# Tuning a nanobody against a UPF0234 protein

The starting design is a nanobody that rests its CDR2 loop and neighboring framework against a helix of the UPF0234 protein UT18_C0003G0054, while CDR1 and CDR3 reach a second patch. All structures and effects here are predicted, and none comes from measurement.

Target sequence: MAKDSSFDIVSDFDHQEMVNAVDQAKREIMGRYDFKGSISTVDFEAKEALLIHTEDDYRLKSIIDILESKIIKRGLSLKILDLTSPVDYATGGTVRKKIPFKKGLKSEDAKLISKLIRENYPKVKPNIQGEEIRVVSAKKDELQSVINFLKEQNFNFPLQFENYR

Starting nanobody: QVQLQESGGGLVQPGGSLRLSCAASGFTINDFSMSWVRQAPGEGREWVSTIIENSDKAYYADSVKGRFTIARDNVKNTLYLLMDSLKSDDTAVYYCARFGGSGSYLDYWGQGTQVTVSS

In silico complex, binder last:
């Protein structure tokens, strides 16, 4: 039996770096005069989402801009944030926004990636395993080519390549 | 093959201006968020600015806000950094880098261009 090489395709991020980015954003919010005396909070909902609570849409936009700046600074992709959720207008006139993190490959995304690999690299074998894809080849050179190819597809979610064997 | 090539660095006096260019080949520059990152001698890499794919939205490090402007020219497939009011602390090698969607923050880097701010 020839020894195959493999790696895993996952969609994840360094949660501690996200915590660090959020902490830096909180410090900026607390130090700015335009937030002085206002309700302006950013909290984690477990490891699944951010919850922003603030006084109006203008402050909400400013908080998101600050968050995005700190996320980029920490070396994280903005594609981690799902900004499509609507703003929730709370009782008392304040606003809230839940921002889920994009984590784990959705079934349709995994199928798309697998199809792209099979079509462009017929000797490479992608295997969907839950929210991940195992990619197997007899040649390490082909695996590196697959990685480079996937980087060029510019998916709307983060990808990582790990567990090289 | 993705390639990024910086140019436009040089020696400039404090208070001066420079315009850095980063020519991209092997991909359409507007389709990816693009960054400038700098490295001073003996220092780690410091993020400078990012322009977001398919938009004019840009982010800047606090140290350069109000002095630097990131832009791109989609016809020339080129990223720019306009640097005004340069300080000695801006002395560094400046790298152009591409944001990828493949799990790496910046997946392709140029070779860098030297900026020296000295009287």
């Amino acid at each position: 039996m020839a020894k195959d090489s493999s790696f895993d395709i996952v969609s994840d991020f360094d949660h501690q770096e996200m915590v660090n980015a959020v902490d830096q954003a909180k410090r900026e919010i607390m130090g700015r005069y335009d937030f002085k005396g206002s309700i302006s909070t950013v909290d984690f909902e477990a490891k699944e989402a951010l919850l922003i609570h603030t006084e109006d849409d203008y402050r909400l936009k400013s908080i998101i801009d600050i968050l995005e700046s700190k996320i980029i600074k920490r070396g994280l992709s903005l594609k981690i944030l799902d900004l499509t959720s609507p703003v929730d207008y709370a009782t008392g006139g304040t606003v809230r926004k839940k921002i889920p993190f994009k984590k784990g490959l959705k079934s349709e995304d995994a199928k798309l990636i697998s199809k792209l690999i099979r079509e462009n690299y017929p000797k490479v074998k992608p295997n969907i395993q839950g929210e991940e894809i195992r990619v197997v080849s007899a040649k390490k050179d082909e695996l590196q080519s697959v990685i480079n190819f996937l980087k060029e597809q510019n998916f709307n979610f983060p990808l990582q390549f790990e567990n090289y064997r | 093959q993705v390639q990024l090539q910086e140019s436009g660095g040089g020696l400039v006096q404090p208070g001066g201006s420079l315009r850095l260019s980063c020519a991209a080949s092997g991909f359409t520059i507007n389709d990816f968020s693009m960054s400038w990152v700098r490295q001073a001698p003996g220092e780690g890499r410091e993020w400078v600015s990012t322009i977001i794919e398919n938009s004019d939205k840009a982010y800047y490090a606090d140290s350069v806000k109000g002095r630097f402007t990131i832009a791109r020219d989609n016809v020339k497939n080129t990223l720019y950094l306009l640097m005004d009011s340069l300080k000695s602390d801006d002395t560094a090698v400046y790298y152009c880098a591409r944001f990828g969607g493949s799990g790496s923050y910046l997946d392709y880097w140029g070779q860098g261009t030297q900026v020296t701010v000295s009287s």

Numbering runs sequentially along each chain, without an antibody scheme. On the helix, the binder's Trp47, Thr50 and Tyr59 gather around target Ile72, and its Lys57 forms salt bridges with Asp65 and Glu68. At the second patch, binder Arg98 pairs with target Glu152.

## Asp31 to Asn and Ser102 to Ile

What happens when CDR1 loses a charge and CDR3 gains a hydrophobic side chain? Predicted affinity stays about level, and neither substitution is kept. Ile102 settles against target Lys151, Pro158, Leu159 and Phe161, an area serine only grazed, and binder Ile52 picks up target Leu78. However, position 31 loses its backbone hydrogen bond to target Asn154, so the effects may cancel.

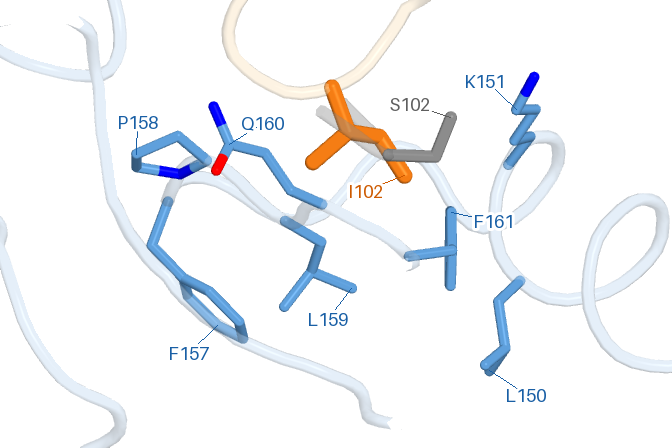
Ser102 to Ile, with the old side chain gray, the new one orange, and target residues including Lys151, Leu159 and Phe161 blue. Dashes in these pictures mark polar contacts in a single prediction; only those that persist from model to model count as bonds in the text.

## Tyr59 to His

How does a smaller ring fare in CDR2? It is expected to enhance affinity, and this variant becomes the working design. Histidine still lies against target Glu68, Ser69 and Ile72, but gives up tyrosine's hydrogen bond to Glu68 and its contact with Leu78. Those losses don't explain the gain, though a compact polar ring may suit this acidic stretch.

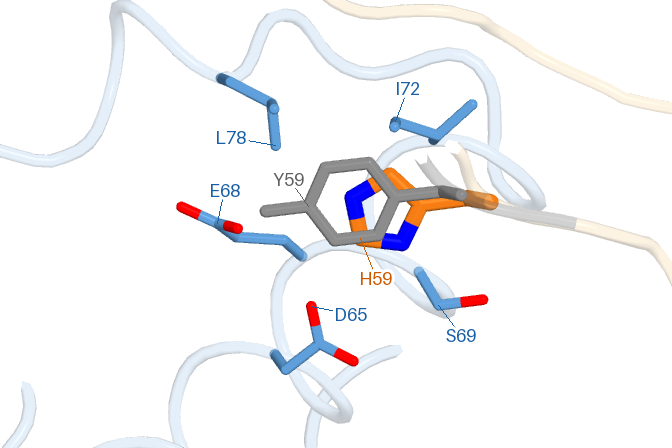
Tyr59 to His beside target Asp65, Glu68, Ser69, Ile72 and Leu78.

## Asp107 to Trp

What does a large aromatic do late in CDR3? Predicted affinity falls sharply, so Asp107 stays. Tryptophan retains the contact with target Lys151 and adds Phe161, while binder His59 gains a hydrogen bond to target Glu68. The added contacts leave the loss unexplained; perhaps the loop accommodates such bulk poorly.

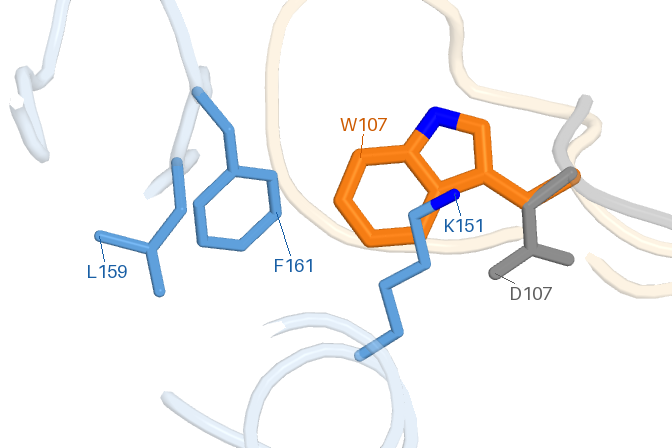
Asp107 to Trp with target Lys151, Leu159 and Phe161.

## Gly101 to Ala

Does an added methyl group matter in the middle of CDR3? It is expected to reduce affinity greatly, and glycine is retained. Both residues make a main-chain hydrogen bond with target Leu159, so the contacts offer no explanation. The loop may need a backbone shape or a close approach that only glycine allows.

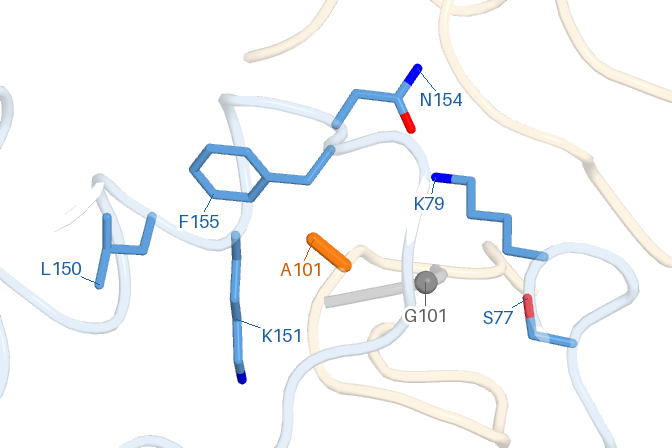
Gly101 to Ala amid target Ser77, Lys79, Lys151, Asn154 and Phe155.

## Glu53 to Asp

What comes of shortening an acidic side chain in CDR2? Modelled affinity drops, and the substitution is set aside. Glutamate brushes target Lys79 and Asn154, whereas aspartate only brushes Asn154. Binder Phe32 also loses its packing against that asparagine. The longer side chain may be needed to bring its charge near the lysine.

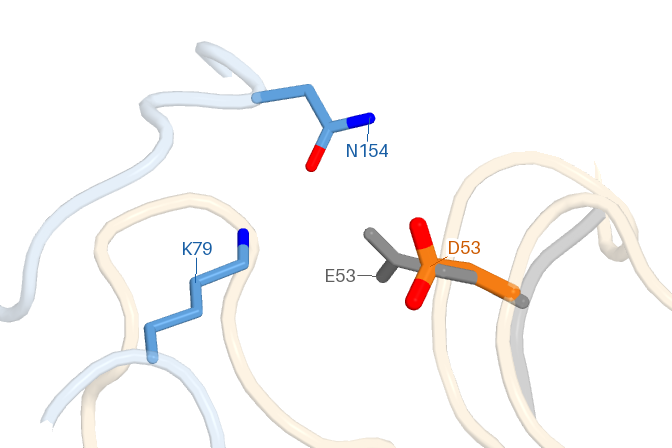
Glu53 to Asp near target Lys79 and Asn154.

## Tyr105 to Asn

How does CDR3 respond when a ring becomes a small amide? Little change in affinity is expected, and Tyr105 remains. Its snug contact with target Gly75 becomes a glancing one, and binder Gly103 loses a main-chain hydrogen bond with target Leu159. Neither interaction appears essential.

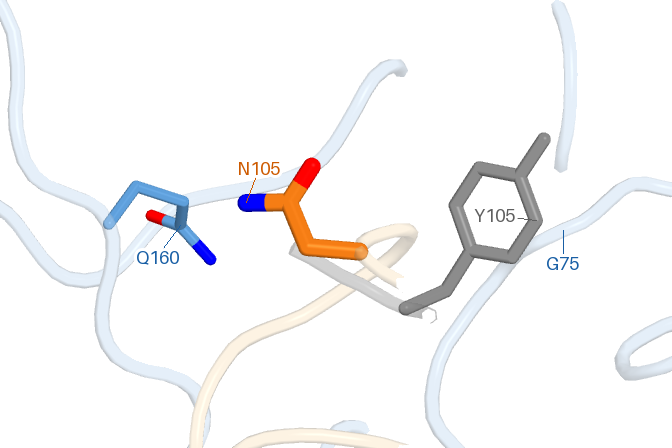
Tyr105 to Asn with target Gly75 and Gln160.

## Phe32 to Asn

And what about exchanging a ring for an amide in CDR1? This is expected to reduce affinity, so phenylalanine stays. Its ring lies against target Glu152 and Asn154, while asparagine finds no lasting contact. A ring may help cover this patch or support the loop's shape.

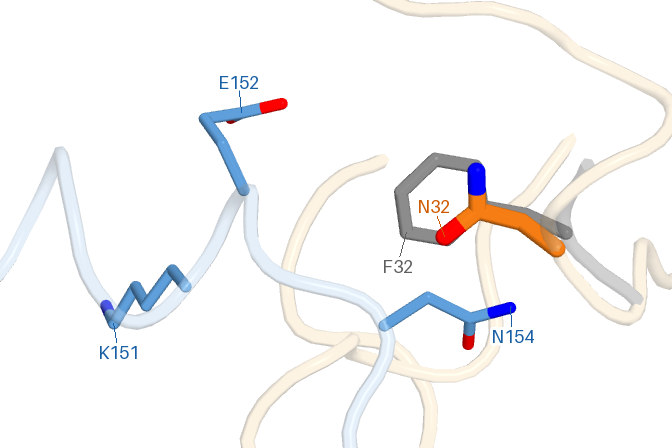
Phe32 to Asn beside target Lys151, Glu152 and Asn154.

## His59 to Asp and Ser102 to Asp

What if CDR2 and CDR3 each gain a negative charge? A large loss of affinity is predicted, and the pair is dropped. Beforehand, His59 sits against target Glu68, Ser69 and Ile72, and Ser102 against target Lys151, Leu159 and Phe161. The variant cannot be placed reliably, so its contacts are unknown. Repulsion between Asp59 and the target's Asp65 and Glu68 is plausible, but this pair cannot separate the two effects.

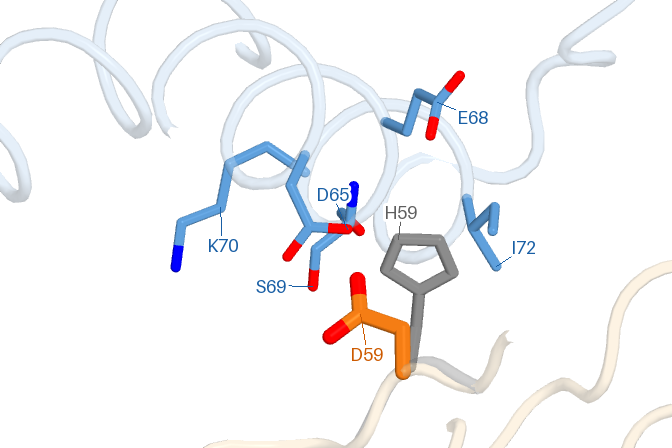
His59 to Asp, laid onto the earlier design's pose, with target Asp65, Glu68, Ser69, Lys70 and Ile72.

## Asp31 to Asn and Phe99 to Trp

How does an amide in CDR1 combine with a larger ring in CDR3? Together they are expected to enhance affinity, and both enter the working design. Asn31 preserves the backbone hydrogen bond to target Asn154. Trp99 keeps phenylalanine's contacts with target Leu76 and Ser77, and trades Ile72 for Gly75. The broad indole may cover that loop better, although the credit belongs to the pair.

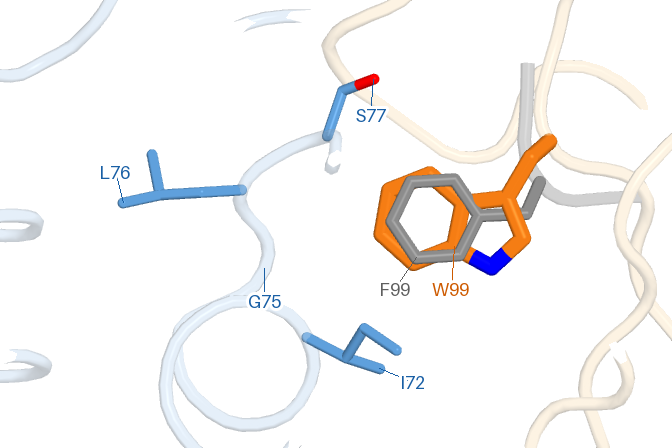
Phe99 to Trp with target Ile72, Gly75, Leu76 and Ser77.

## Gly100 to Ala

What does alanine do at another CDR3 glycine? Computed affinity hardly moves, and Gly100 is kept. Glycine has no stable target contact, and alanine only skims Lys151. Binder Asn31 loses its backbone hydrogen bond to target Asn154, apparently at little net cost.

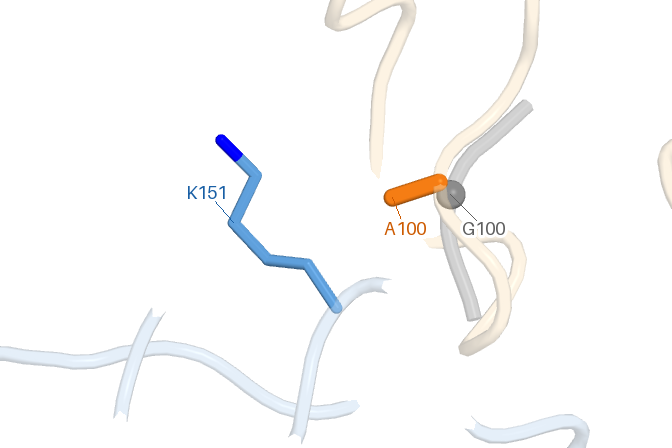
Gly100 to Ala near target Lys151.

## Phe27 to Ile and Glu53 to Ile

What follows from putting isoleucine in both CDR1 and CDR2? The pair is expected to reduce affinity and goes no further. Position 27 only grazes target Glu152 either way. Ile53 presses closer to target Asn154 but loses glutamate's light contact with Lys79. Removing an acid near that lysine could hurt, as could changing how Phe27 supports its loop.

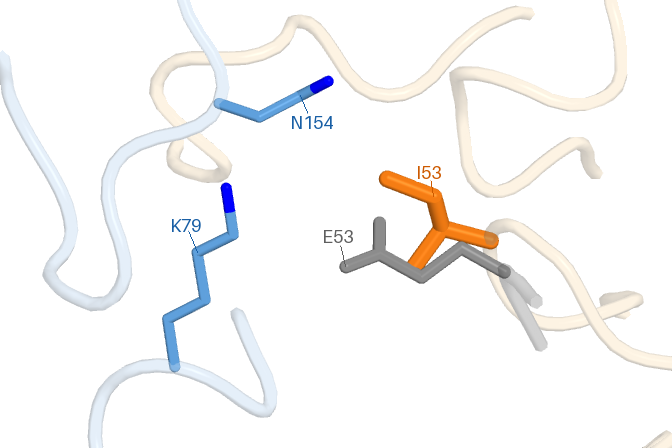
Glu53 to Ile with target Lys79 and Asn154.

## Phe32 to Tyr

Does a hydroxyl on this CDR1 ring make a difference? Predicted affinity is essentially unchanged, so Phe32 remains. Either ring rests on target Asn154, consistent with the ring being the useful feature. New contacts from binder Tyr105 to target Leu76 and Ser77 bring no evident benefit.

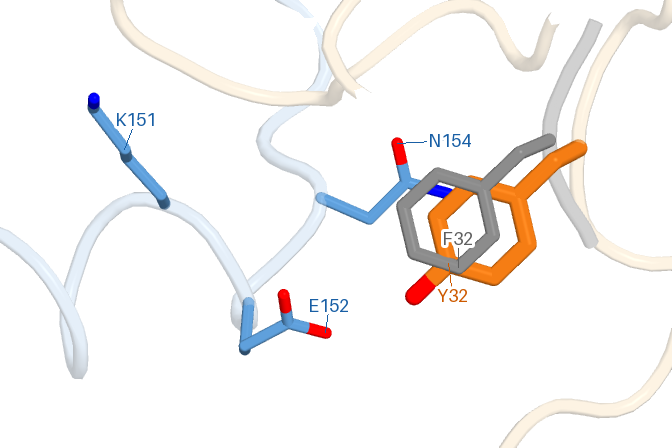
Phe32 to Tyr beside target Lys151, Glu152 and Asn154.

## Phe32 to His and His59 to Tyr

What if CDR1 takes a histidine while CDR2 regains its tyrosine? Affinity is expected to stay similar, and neither substitution is adopted. His32 leaves target Asn154 and only brushes Lys151 and Glu152. Tyr59 hydrogen bonds to target Glu68 and trades contact with Asp65 for Leu78. Elsewhere, binder Asn31 loses its bond to Asn154, and binder Lys57 its salt bridge with Glu68. The substitutions may offset each other, or the earlier advantage of His59 may depend on context.

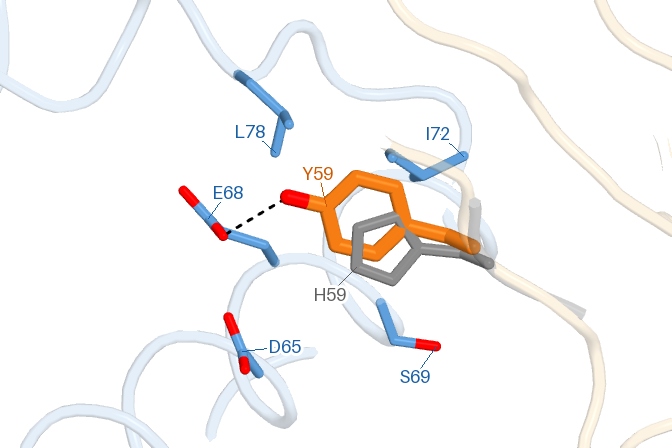
His59 to Tyr with target Asp65, Glu68, Ser69, Ile72 and Leu78.

## Ser102 to Asp

How does this CDR3 aspartate behave on its own? It is expected to enhance affinity and joins the working design. Like serine, it lies against target Leu159 and shares a main-chain hydrogen bond with it, but its other packing shifts from Phe161 to Lys151. Attraction to that lysine is a plausible reason. This also points toward Asp59 as the problem in the earlier double aspartate variant, though the surrounding sequence has since changed.

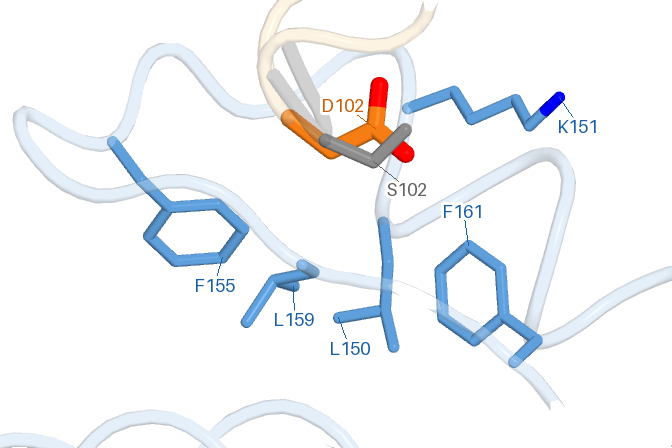
Ser102 to Asp among target Leu150, Lys151, Phe155, Leu159 and Phe161.

## Asp107 to Thr

What does a small, neutral residue do late in CDR3? No appreciable shift in affinity is predicted, and Asp107 stays. Both residues merely skim target Lys151. Binder Asp102 gains a salt bridge to that lysine and binder Tyr108 a hydrogen bond to target Glu152, while Trp99 loses target Gly75. Set beside tryptophan, threonine suggests that size matters more than charge here.

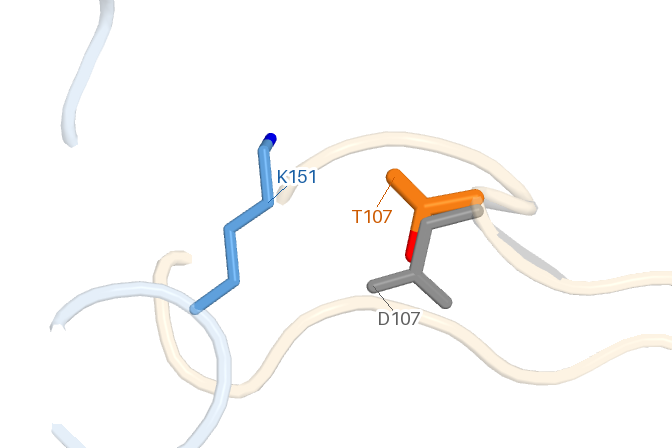
Asp107 to Thr near target Lys151.

## The resulting design

The best design overall combines Asp31 to Asn, Tyr59 to His, Phe99 to Trp and Ser102 to Asp. Together these are expected to enhance affinity greatly over the start, and the interface is modelled with confidence.

Final nanobody: QVQLQESGGGLVQPGGSLRLSCAASGFTINNFSMSWVRQAPGEGREWVSTIIENSDKAHYADSVKGRFTIARDNVKNTLYLLMDSLKSDDTAVYYCARWGGDGSYLDYWGQGTQVTVSS

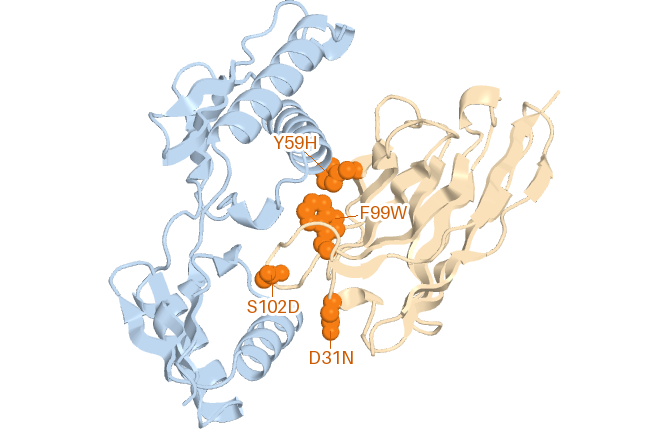
The final complex, with the target pale blue, the binder pale orange and side chains that differ from the start as orange spheres.

## What this target wants

Along the target helix, the predictions favor packing around Ile72 with polar partners nearby. Binder Trp47 and Thr50 supply packing, Lys57 pairs with target Asp65 and Glu68, and His59 hydrogen bonds to target Glu68 and Ser69. Of these binder positions, only 59 was varied. A long acid at binder position 53 reaches target Lys79, forming a salt bridge in the final model.

In CDR3, the favored arrangement has Arg98, never varied, opposite target Glu152, and a broad aromatic at 99 over target Gly75 to Ser77, though Trp99 was only introduced alongside Asn31. Glycine at 101 lets the backbone bond to target Lys79, Lys151 and Phe155, and aspartate at 102 sits beside Lys151. In CDR1, phenylalanine and tyrosine serve about equally at 32.

The predictions argue against alanine at binder position 101, tryptophan at 107, asparagine at 32, a shorter acid at 53 and probably an acid at 59. Extra contacts alone are a poor guide: matching local charge and preserving the fit of CDR3 appear to matter more.